# Designing an antibody Fv against a DUF4258 domain-containing protein

The target is a DUF4258 domain-containing protein from the Terrabacteria group; the sequence shown may be one domain of it. DUF stands for "domain of unknown function". The binder is an antibody Fv, made of a heavy-chain variable domain (VH) and a light-chain one (VL). Residues are numbered sequentially along each chain as shown, not by an antibody scheme.

Target: MVKPIYFSTHARERMLLRGAIENEVIIAIRSGNWQPAKQGKFSARAQFDFSNQSPINQQFYAYKAVKSIFTDAPEKIVVVTVNVYYFN

Starting design: VH: EVQLVESGGGLVQPGGSLRLSCEASEITISDYYMNWVRQAPGKGLEWVSIIFTDGSSNYADSVKGRFTISRDNSKNTMYLQMNSLRAEDTAVYYCARNDGDIPFAFWGQGTLVTVSS VL: QSVLTQPPSVSAAPGQKVTISCSGSSSIDIWGQFSWYQQLPGTAPKLLIYDNNQRPSGIPDRFSGSKSGTSATLGITGLQTGDEADYYCGTEDDDTEATVFGGGTKLTVL

Predicted complex (target, then binder):
């Protein structure tokens, strides 16, 4: 049974501002390569082909990396915030 | 023109309380992430607290449990309630507005808090 | 031990170029984003650079920013006496969304 993933209102706002979508965050978390984060949270990262303009600075980048910060509760995962890094 | 005006600073004894206000003009503060940043005399900048658009907040470890950020949207005003004040809380306190992911894009002029016996 | 370390002071002559470093501790994410702030004497800070190298409207292009690993650099060319100020770097802790500032650098133009 796969633990469900929920997004806080704050996380959804950060995703919109930074250019992440739900499926990218889900892929990062489901990869299983979790790292400890501060305050008892976890992080997970994944890289994606992008080949588009960043919403932050409108410059073209080949790739992006999506990092989610989340809690791992017994019944659910809650995404607290999301960062996106653009690069070539 | 956008303005952020801090008030409520003054002299207070250790252990005392003080509430700072940041009143905004030309903008609706609930649409922005809003911060408090302080600067002790002759020292550098120290981030204190942020209130996000959904009303959630975060604090520097040095003030957790003693300070509370809040806002009153009907007055377009953000507050910092400071309790259990210590000498090291002496500083000029600035409010500052983020523009989405652009950090501290606008600053007020600051209000001085002095914690002294 | 500061999370962001800046030299306490730098100086250069009018018309020259100066750089100000901001060295992140090992706790800084290598993909972290840096901002820079100018504080003229007796005034509030002002945003100079965000997202490592972006200038907000109204900031002249003689101010520039760059990042290498966990370290950031502010560059100022064509120095003017009006550039005498304290300069702070800043970054957001990606895990907590708390902000940390460097200790500041006093620029003297002589």
């Amino acid at each position: 049974m796969v633990k469900p993933i929920y997004f806080s209102t704050h996380a959804r706002e950060r995703m919109l501002l930074r250019g992440a979508i739900e499926n990218e965050v889900i892929i990062a978390i489901r990869s299983g390569n979790w790292q400890p984060a501060k305050q008892g949270k976890f992080s997970a990262r994944a890289q994606f082909d992008f080949s588009n303009q960043s919403p932050i600075n409108q410059q073209f980048y080949a790739y992006k990396a999506v990092k989610s910060i989340f809690t791992d509760a017994p019944e659910k995962i809650v995404v607290v915030t999301v960062n996106v890094y653009y690069f070539n | 023109e956008v303005q952020l005006v801090e008030s409520g600073g003054g002299l207070v004894q250790p252990g005392g309380s003080l509430r700072l206000s940041c009143e905004a003009s030309e903008i609706t503060i609930s649409d922005y992430y809003m911060n408090w940043v302080r600067q002790a005399p002759g020292k550098g900048l120290e981030w204190v607290s942020i209130i996000f658009t959904d009303g959630s907040s975060n604090y520097a470890d040095s003030v957790k449990g003693r300070f509370t950020i809040s806002r009153d949207n009907s007055k377009n005003t953000m507050y910092l309630q400071m309790n259990s004040l210590r000498a090291e809380d002496t500083a000029v306190y600035y409010c500052a507005r983020n523009d989405g992911d652009i950090p501290f894009a606008f600053w007020g002029q600051g209000t001085l808090v002095t914690v002294s016996s | 031990q500061s999370v962001l370390t800046q030299p306490p002071s730098v100086s250069a002559a009018p018309g020259q170029k100066v750089t100000i470093s901001c060295s992140g501790s090992s706790s800084i994410d290598i993909w972290g984003q840096f901002s820079w702030y100018q504080q003229l004497p007796g005034t509030a800070p002002k945003l100079l650079i965000y997202d490592n190298n972006q200038r907000p409207s109204g900031i002249p292009d003689r101010f520039s920013g760059s990042k290498s690993g966990t370290s950031a650099t502010l560059g100022i060319t064509g120095l003017q006496t009006g550039d005498e100020a304290d300069y702070y770097c800043g970054t957001e802790d990606d895990d907590t969304e708390a902000t940390v500032f460097g200790g500041g650098t006093k620029l003297t133009v002589l």

Every structure and every verdict on binding below was computed from predicted models; nothing was measured in a laboratory.

## The site and the starting contacts

The target's site combines a helical face (Thr9, His10, Glu13, Arg14, Leu17, Arg18) with strands that include Ala37, Lys38, Lys41, Arg45, Lys67, Thr81 and Asn83 to Tyr85. Nearby loops add Gln39, Ile56 and Asn57. Much of this surface is positively charged.

In the starting model, VH Tyr33 and Thr53 hydrogen-bonded to target Glu13, VH Phe52 packed on His10, and VH Asp101 formed salt bridges with Arg14 and Arg18. On the light chain, Trp31 packed on Arg45, Ala65 and Tyr85, while an acidic CDR-L3 (Glu92, Asp93, Asp94, Asp95, Glu97) faced the basic residues.

In each round, one or more mutations were made together in the best design so far, called the parent.

## Round 1: VL W31V, D93W, D95Y and E97A

These four light-chain mutations, one in CDR-L1 and three in CDR-L3, had a clear predicted consequence for complex formation with the target: a large loss. The parent stayed the starting design. In it, Asp93 and Asp95 made salt bridges with target Lys38 and Lys67, and Glu97 bridged Arg14 and hydrogen-bonded to His10 and Thr81. The variant's pose was too uncertain to read new contacts. Removing three acids from a basic surface probably contributed, though the round cannot divide the blame.

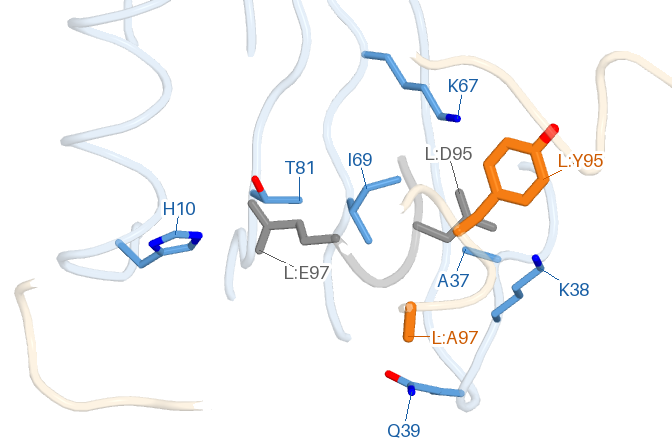
Close-up of VL D95Y and E97A, laid onto the earlier design's pose, with target His10, Ala37, Lys38, Gln39, Lys67, Ile69 and Thr81; old side chains are gray, new ones orange and target residues blue. These views use one predicted model apiece and draw its polar contacts as dashes; the text goes by what most predictions agree on, which may be fewer bonds.

## Round 2: VL D29T and Q54L

This pair, in CDR-L1 and CDR-L2, was predicted to leave affinity for the target about as it was, and the parent was kept. Asp29 had formed salt bridges with target Arg45 and Lys67; Thr29 made no steady contact. Leu54 packed on Asn57, just as Gln54 had. The light chain's other acids still faced the basic surface, which may be why losing Asp29's charge cost so little.

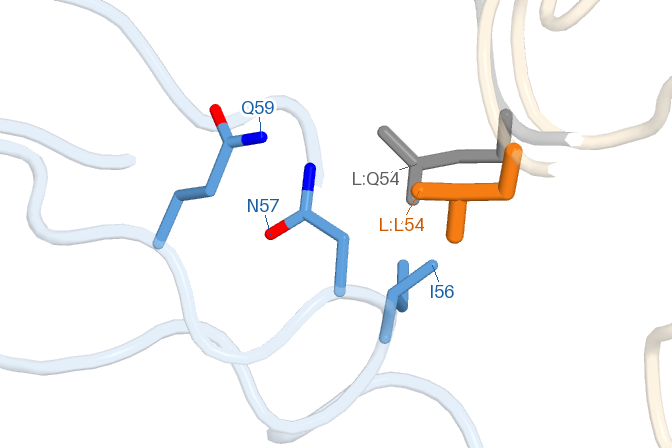
Close-up of VL Q54L with target Ile56, Asn57 and Gln59.

## Round 3: VH F52Y and D101L, VL W31Y and E92R

In comparison to the parent, the binder carrying these four mutations showed a large predicted loss of affinity for the target, so the starting design remained the parent. There, VH Phe52 packed on target His10, VL Trp31 covered Arg45, Ala65 and Tyr85, and both VH Asp101 and VL Glu92 bridged Arg14 and Arg18. No reliable pose showed what replaced these contacts. Leu101 has no charge and Arg92 has the wrong one for two arginines, a likely part of the problem.

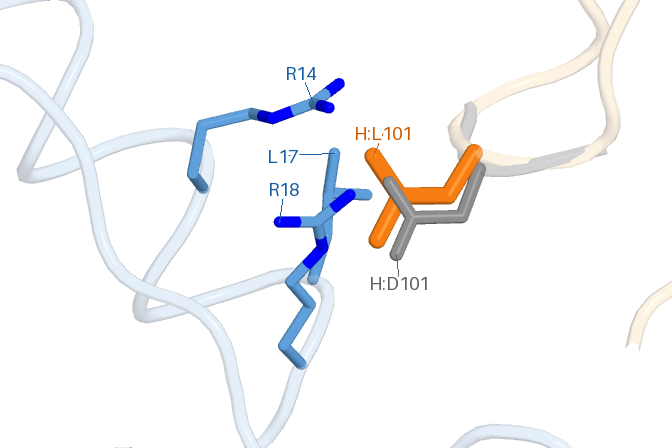
Close-up of VH D101L, laid onto the earlier design's pose, with target Arg14, Leu17 and Arg18.

## Round 4: VH T53S, VL D51I, D94Q and D95R

Following these mutations, the binder was predicted to bind the target much more weakly, and the parent did not change. VH Thr53 had hydrogen-bonded to target Glu13, and VL Asp51 had touched Ile56 and Asn57 only lightly. VL Asp94 had bridged Lys67 and hydrogen-bonded to Tyr85, while Asp95 had bridged Lys67 and bonded to the backbone of Lys38. The variant's contacts could not be modelled with confidence. Arg95 would bring positive charge towards lysines, a plausible source of repulsion.

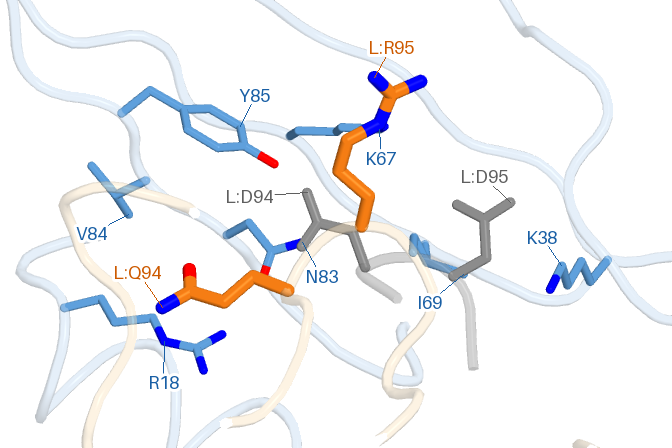
Close-up of VL D94Q and D95R with target Arg18, Lys38, Lys67, Ile69, Asn83, Val84 and Tyr85.

## Round 5: VL Q33R and D95E

With this pair, in CDR-L1 and CDR-L3, the binder was predicted to bind the target more avidly, and both mutations were carried forward. Gln33 had only grazed target Val84; Arg33 hydrogen-bonded to Asn83 and to the backbone of Val84, despite lying near the like-charged Arg18. Glu95 kept the salt bridge with Lys67 and the bond to Lys38's backbone, and it packed on Ala37 and Ile69. Glutamate's extra length, with the charge unchanged, may have helped it reach Ile69. The two effects were not separated.

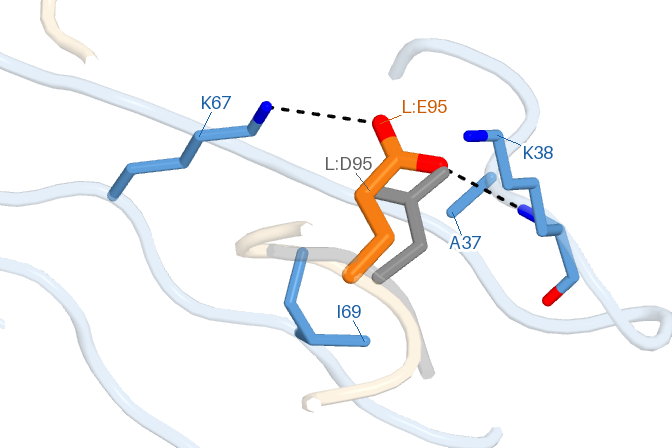
Close-up of VL D95E with target Ala37, Lys38, Lys67 and Ile69.

## Round 6: VH F52V and VL D51E

The predicted consequence of this CDR-H2 and CDR-L2 pair for complex formation with the target was a large loss, so the round 5 design stayed the parent. The contacts do not explain it well. Val52 still packed on target His10, Glu51 still packed on Ile56 as Asp51 had, and VH Tyr33 even gained contacts with His10. Valine is smaller than phenylalanine and lacks its aromatic ring, so poorer packing is possible.

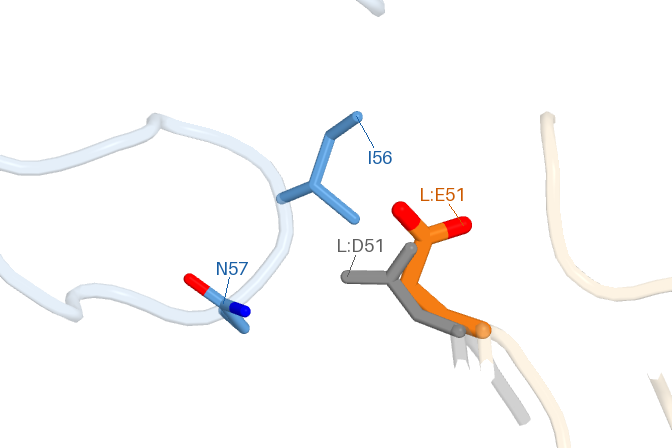
Close-up of VL D51E with target Ile56 and Asn57.

## Round 7: VH D101I and VL D93S

This CDR-H3 and CDR-L3 pair was predicted to weaken affinity for the target greatly, and the parent was unchanged. VH Asp101 had bridged target Arg14 and Arg18; Ile101 packed on Arg18 and Ile56 but could form no salt bridge. VL Asp93 had bridged and packed on Lys38, whereas Ser93 made no steady contact. Two acids facing basic residues were gone, which fits the result, though either could have mattered more.

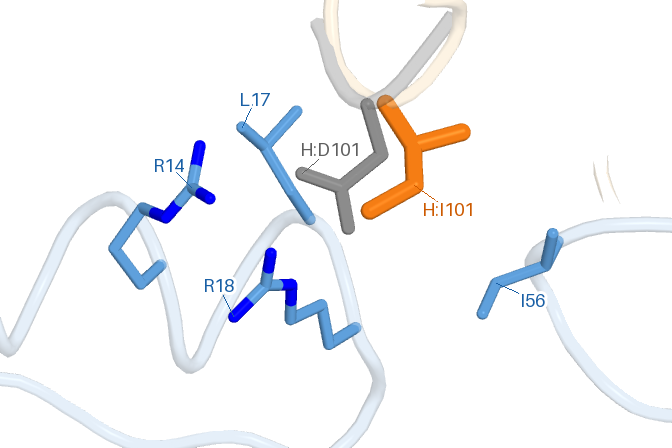
Close-up of VH D101I with target Arg14, Leu17, Arg18 and Ile56.

## Round 8: VH N58K and VL Q54M

In comparison to the parent, the binder carrying these CDR-H2 and CDR-L2 mutations showed a predicted gain in affinity for the target, and both joined the parent. The contacts give little reason. Lys58 came near target Lys41, a like charge that should not help by itself, where Asn58 had made no steady contact. Met54 packed on Asn57 as Gln54 had. Elsewhere, VL Glu95 now also packed on Lys38.

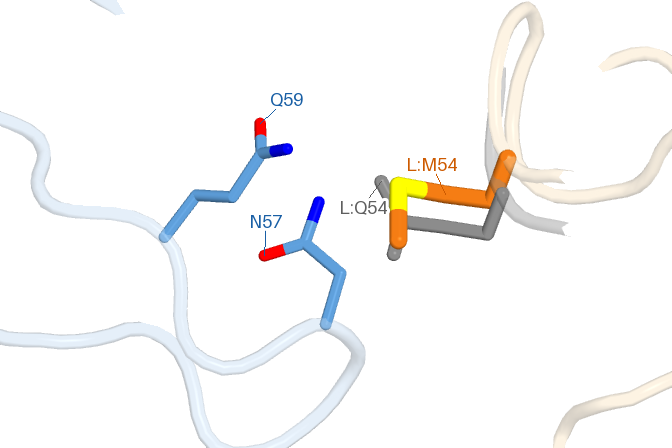
Close-up of VL Q54M with target Asn57 and Gln59.

## Round 9: VH F52G and VL D51E

Following this pair, the binder was predicted to bind the target much more weakly, leaving the round 8 design as the parent. VH Phe52 had packed on target His10; Gly52, with no side chain to offer, made no steady contact. VL Glu51 kept its packing on Ile56 but lost Asp51's hydrogen bond to Asn57. The missing aromatic ring is a reasonable suspect, but D51E was present too.

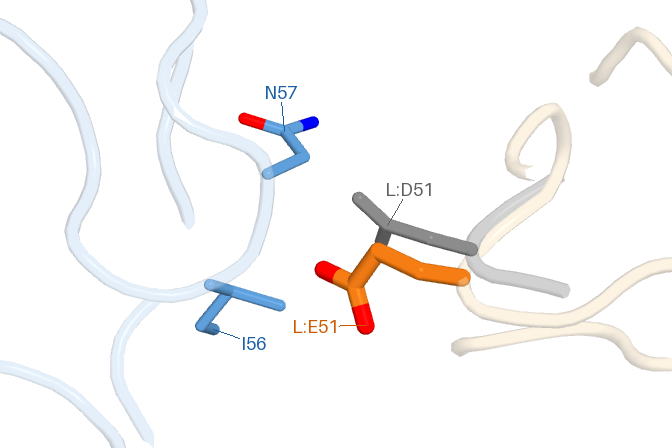
Close-up of VL D51E with target Ile56 and Asn57.

## Round 10: VH S56T and VL E95W

With these CDR-H2 and CDR-L3 mutations, the binder was predicted to bind the target far less avidly, and the parent stayed in place. VH Ser56 had only brushed target His10, and Thr56 made no steady contact. VL Trp95 packed on Ala37, Lys38, Gln39 and Ile69, but Glu95's salt bridge with Lys67 and its bond to Lys38's backbone disappeared. Broad packing seemingly did not make up for the lost charge.

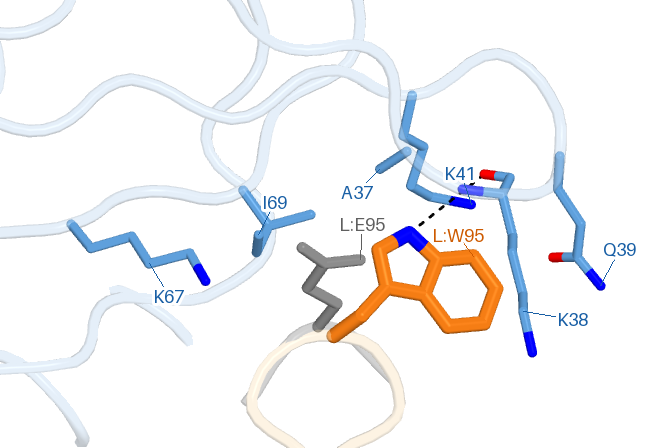
Close-up of VL E95W with target Ala37, Lys38, Gln39, Lys41, Lys67 and Ile69.

## Round 11: VL D29S, D51P, N53S and A98E

For complex formation with the target, the predicted consequence of these four light-chain mutations was a gain, and all four were carried forward. Ser29 gave up Asp29's salt bridge with target Lys67. Pro51 still packed on Ile56 but lost the bond to Asn57, and position 53 made no steady contact before or after. Glu98 gained a hydrogen bond to Gln39, where Ala98 had made no steady contact. That polar contact may have helped, but the four were never tested apart.

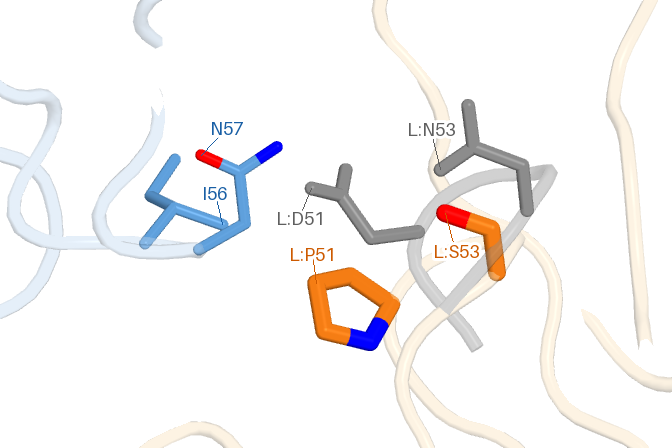
Close-up of VL D51P and N53S with target Ile56 and Asn57.

## Round 12: VL S27G and E97D

This CDR-L1 and CDR-L3 pair was predicted to weaken affinity for the target greatly, so the round 11 design remained the parent. Position 27 touched target Lys38 only lightly in both versions. Asp97 kept the salt bridge with Arg14 and the hydrogen bonds to His10 and Thr81, but lost Glu97's packing on His10. Aspartate's shorter side chain may account for that loss, yet such a small change hardly explains so large a drop.

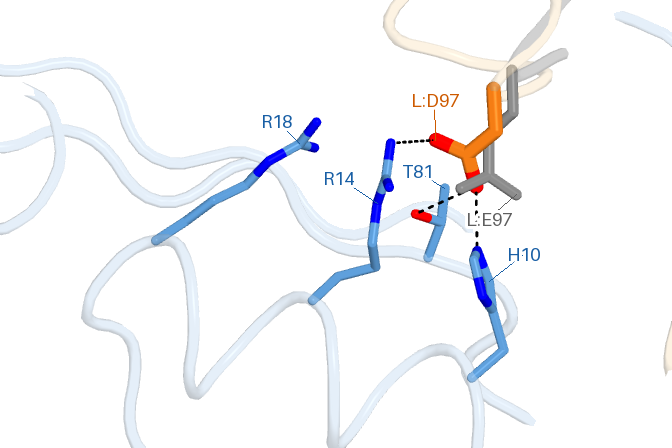
Close-up of VL E97D with target His10, Arg14, Arg18 and Thr81.

## Round 13: VH F52G and T53R, VL R33Q and E95W

In comparison to the parent, the binder carrying these four mutations showed a large predicted loss of affinity for the target; the parent held. VH Gly52 lost the packing on target His10, although Arg53 gained a salt bridge with Glu13. VL Gln33 gave up Arg33's bonds to Asn83 and Val84, and Trp95 again packed without Glu95's salt bridge to Lys67. One new charge pair probably could not offset so many losses.

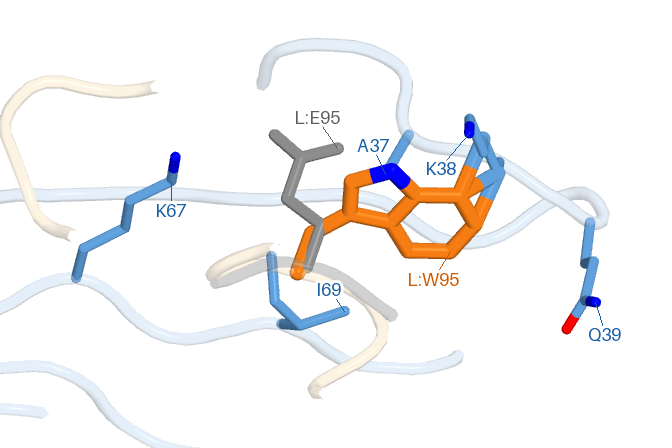
Close-up of VL E95W with target Ala37, Lys38, Gln39, Lys67 and Ile69.

## Round 14: VH D101Q, VL E92Q, E97N and E98N

Following these mutations, the binder was predicted to bind the target much more weakly, and the parent was retained. VH Asp101, VL Glu92 and VL Glu97 had all bridged target Arg14, the first two also reaching Arg18, while VL Glu98 had hydrogen-bonded to Gln39. The new contacts could not be read reliably. All four replacements are polar but uncharged, which suggests that polarity alone is a poor substitute for negative charge here.

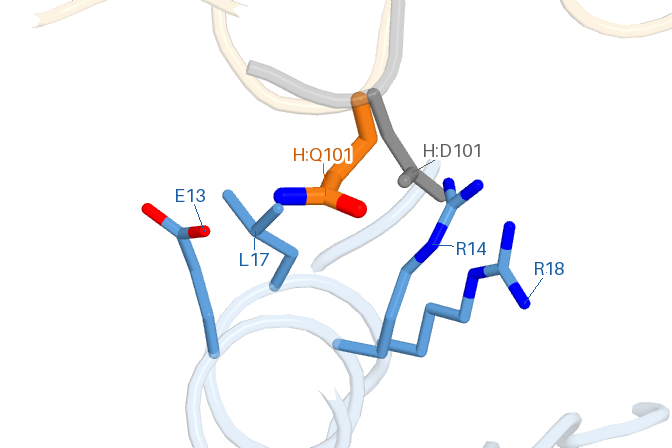
Close-up of VH D101Q, laid onto the earlier design's pose, with target Glu13, Arg14, Leu17 and Arg18.

## Round 15: VL W31F, R33Q, E95D and E97D

With these four light-chain mutations, the binder was predicted to bind the target far less avidly, and the parent stayed as it was. Trp31 had packed along target residues Ala65 to Lys67 and Asn83 to Tyr85; Phe31 reached only Tyr85 and Phe87. Gln33 lost its bonds to Asn83 and Val84. Asp95 and Asp97 kept their salt bridges with Lys67 and Arg14 but packed on fewer residues. Smaller side chains at several positions probably covered less of the surface.

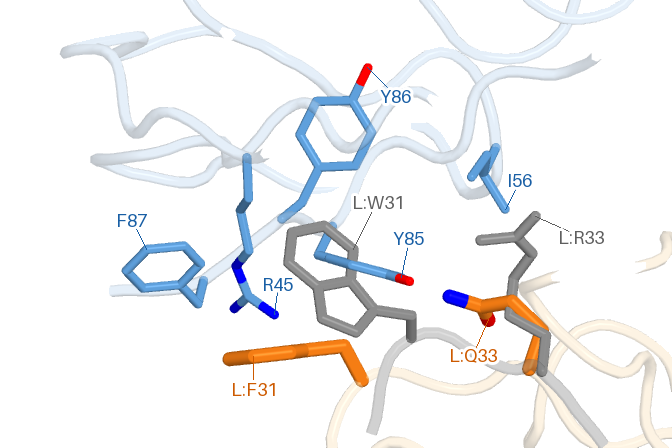
Close-up of VL W31F and R33Q, with the old binder laid onto the new pose, and target Arg45, Ile56, Tyr85, Tyr86 and Phe87.

## Round 16: VL D93R and E95N

The predicted consequence of this CDR-L3 pair for complex formation with the target was a large loss, so the parent did not change. Asp93 had bridged target Lys38; Arg93 made no steady contact. Asn95 only grazed Tyr85, losing Glu95's links to Lys38 and Lys67, and the whole binding pose shifted. Replacing two acids with a positive and a neutral residue probably weakened the attraction to the lysines.

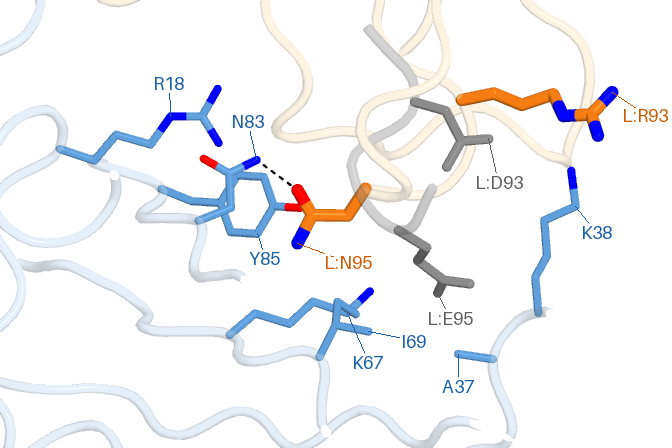
Close-up of VL D93R and E95N with target Arg18, Ala37, Lys38, Lys67, Ile69, Asn83 and Tyr85.

## Round 17: VH D101N and VL D94Y

This CDR-H3 and CDR-L3 pair was predicted to weaken affinity for the target greatly, and the parent was kept. VH Asp101 had bridged target Arg14 and Arg18, and VL Asp94 had bridged Lys67. No trustworthy pose showed what Asn101 and Tyr94 did instead. Neither carries a negative charge, so lost salt bridges are a likely factor, shared between the two.

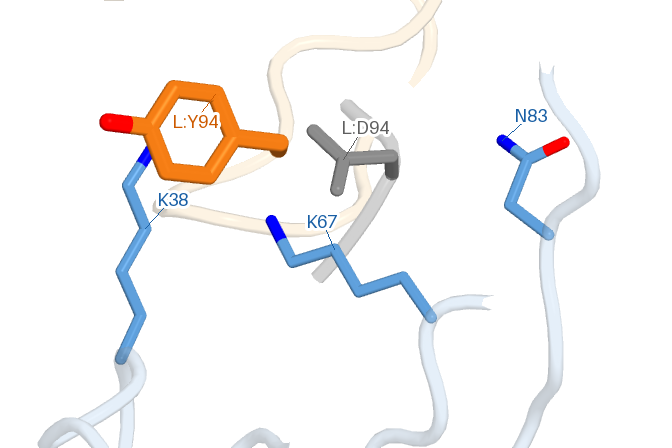
Close-up of VL D94Y, laid onto the earlier design's pose, with target Lys38, Lys67 and Asn83.

## The final design

The best design overall was the one from round 11, predicted to bind far better than the start. It carries VH N58K and VL D29S, Q33R, D51P, N53S, Q54M, D95E and A98E.

Final design: VH: EVQLVESGGGLVQPGGSLRLSCEASEITISDYYMNWVRQAPGKGLEWVSIIFTDGSSKYADSVKGRFTISRDNSKNTMYLQMNSLRAEDTAVYYCARNDGDIPFAFWGQGTLVTVSS VL: QSVLTQPPSVSAAPGQKVTISCSGSSSISIWGRFSWYQQLPGTAPKLLIYPNSMRPSGIPDRFSGSKSGTSATLGITGLQTGDEADYYCGTEDDETEETVFGGGTKLTVL

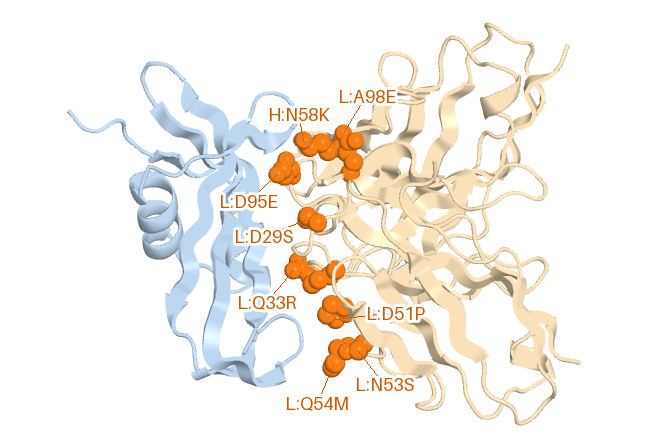
The whole final complex, with the target pale blue, the binder pale orange and the side chains that differ from the start shown as orange spheres.

## What this target wants from a binder

The predictions favor negative charge against the target's basic surface. VH Asp101 and VL Glu92 and Glu97 face Arg14, the first two also Arg18; VL Asp93 faces Lys38, and Asp94 and Glu95 face Lys67. Every neutral or positive replacement tried at these six positions fell in a much weaker design, though always alongside other mutations. Length may matter as well. At VL 95, glutamate arrived in an improved design and aspartate later featured in a poor one; at VL 97, aspartate kept the salt bridge but appeared only in poor designs.

Aromatic residues are favored at two positions: VH Phe52 against His10, and VL Trp31 across the strands. Tyrosine did not rescue either, at least in the company it kept. VL Arg33 is worth keeping for its bonds to Asn83 and Val84, even with Arg18 close by. At VH 53, threonine bonds to Glu13, and neither serine nor arginine appeared in a better design.

Other positions look more forgiving. VL 29 lost its acid without evident harm, and VL 54 accepted leucine or methionine. VL Pro51, VL Glu98 and VH Lys58 came in with improved groups, so their own contributions remain unknown. The main things to avoid are stripping acids from CDR-L3 or VH 101, placing positive charge opposite the lysines and arginines, and trading a salt bridge for packing alone, as tryptophan did at VL 95.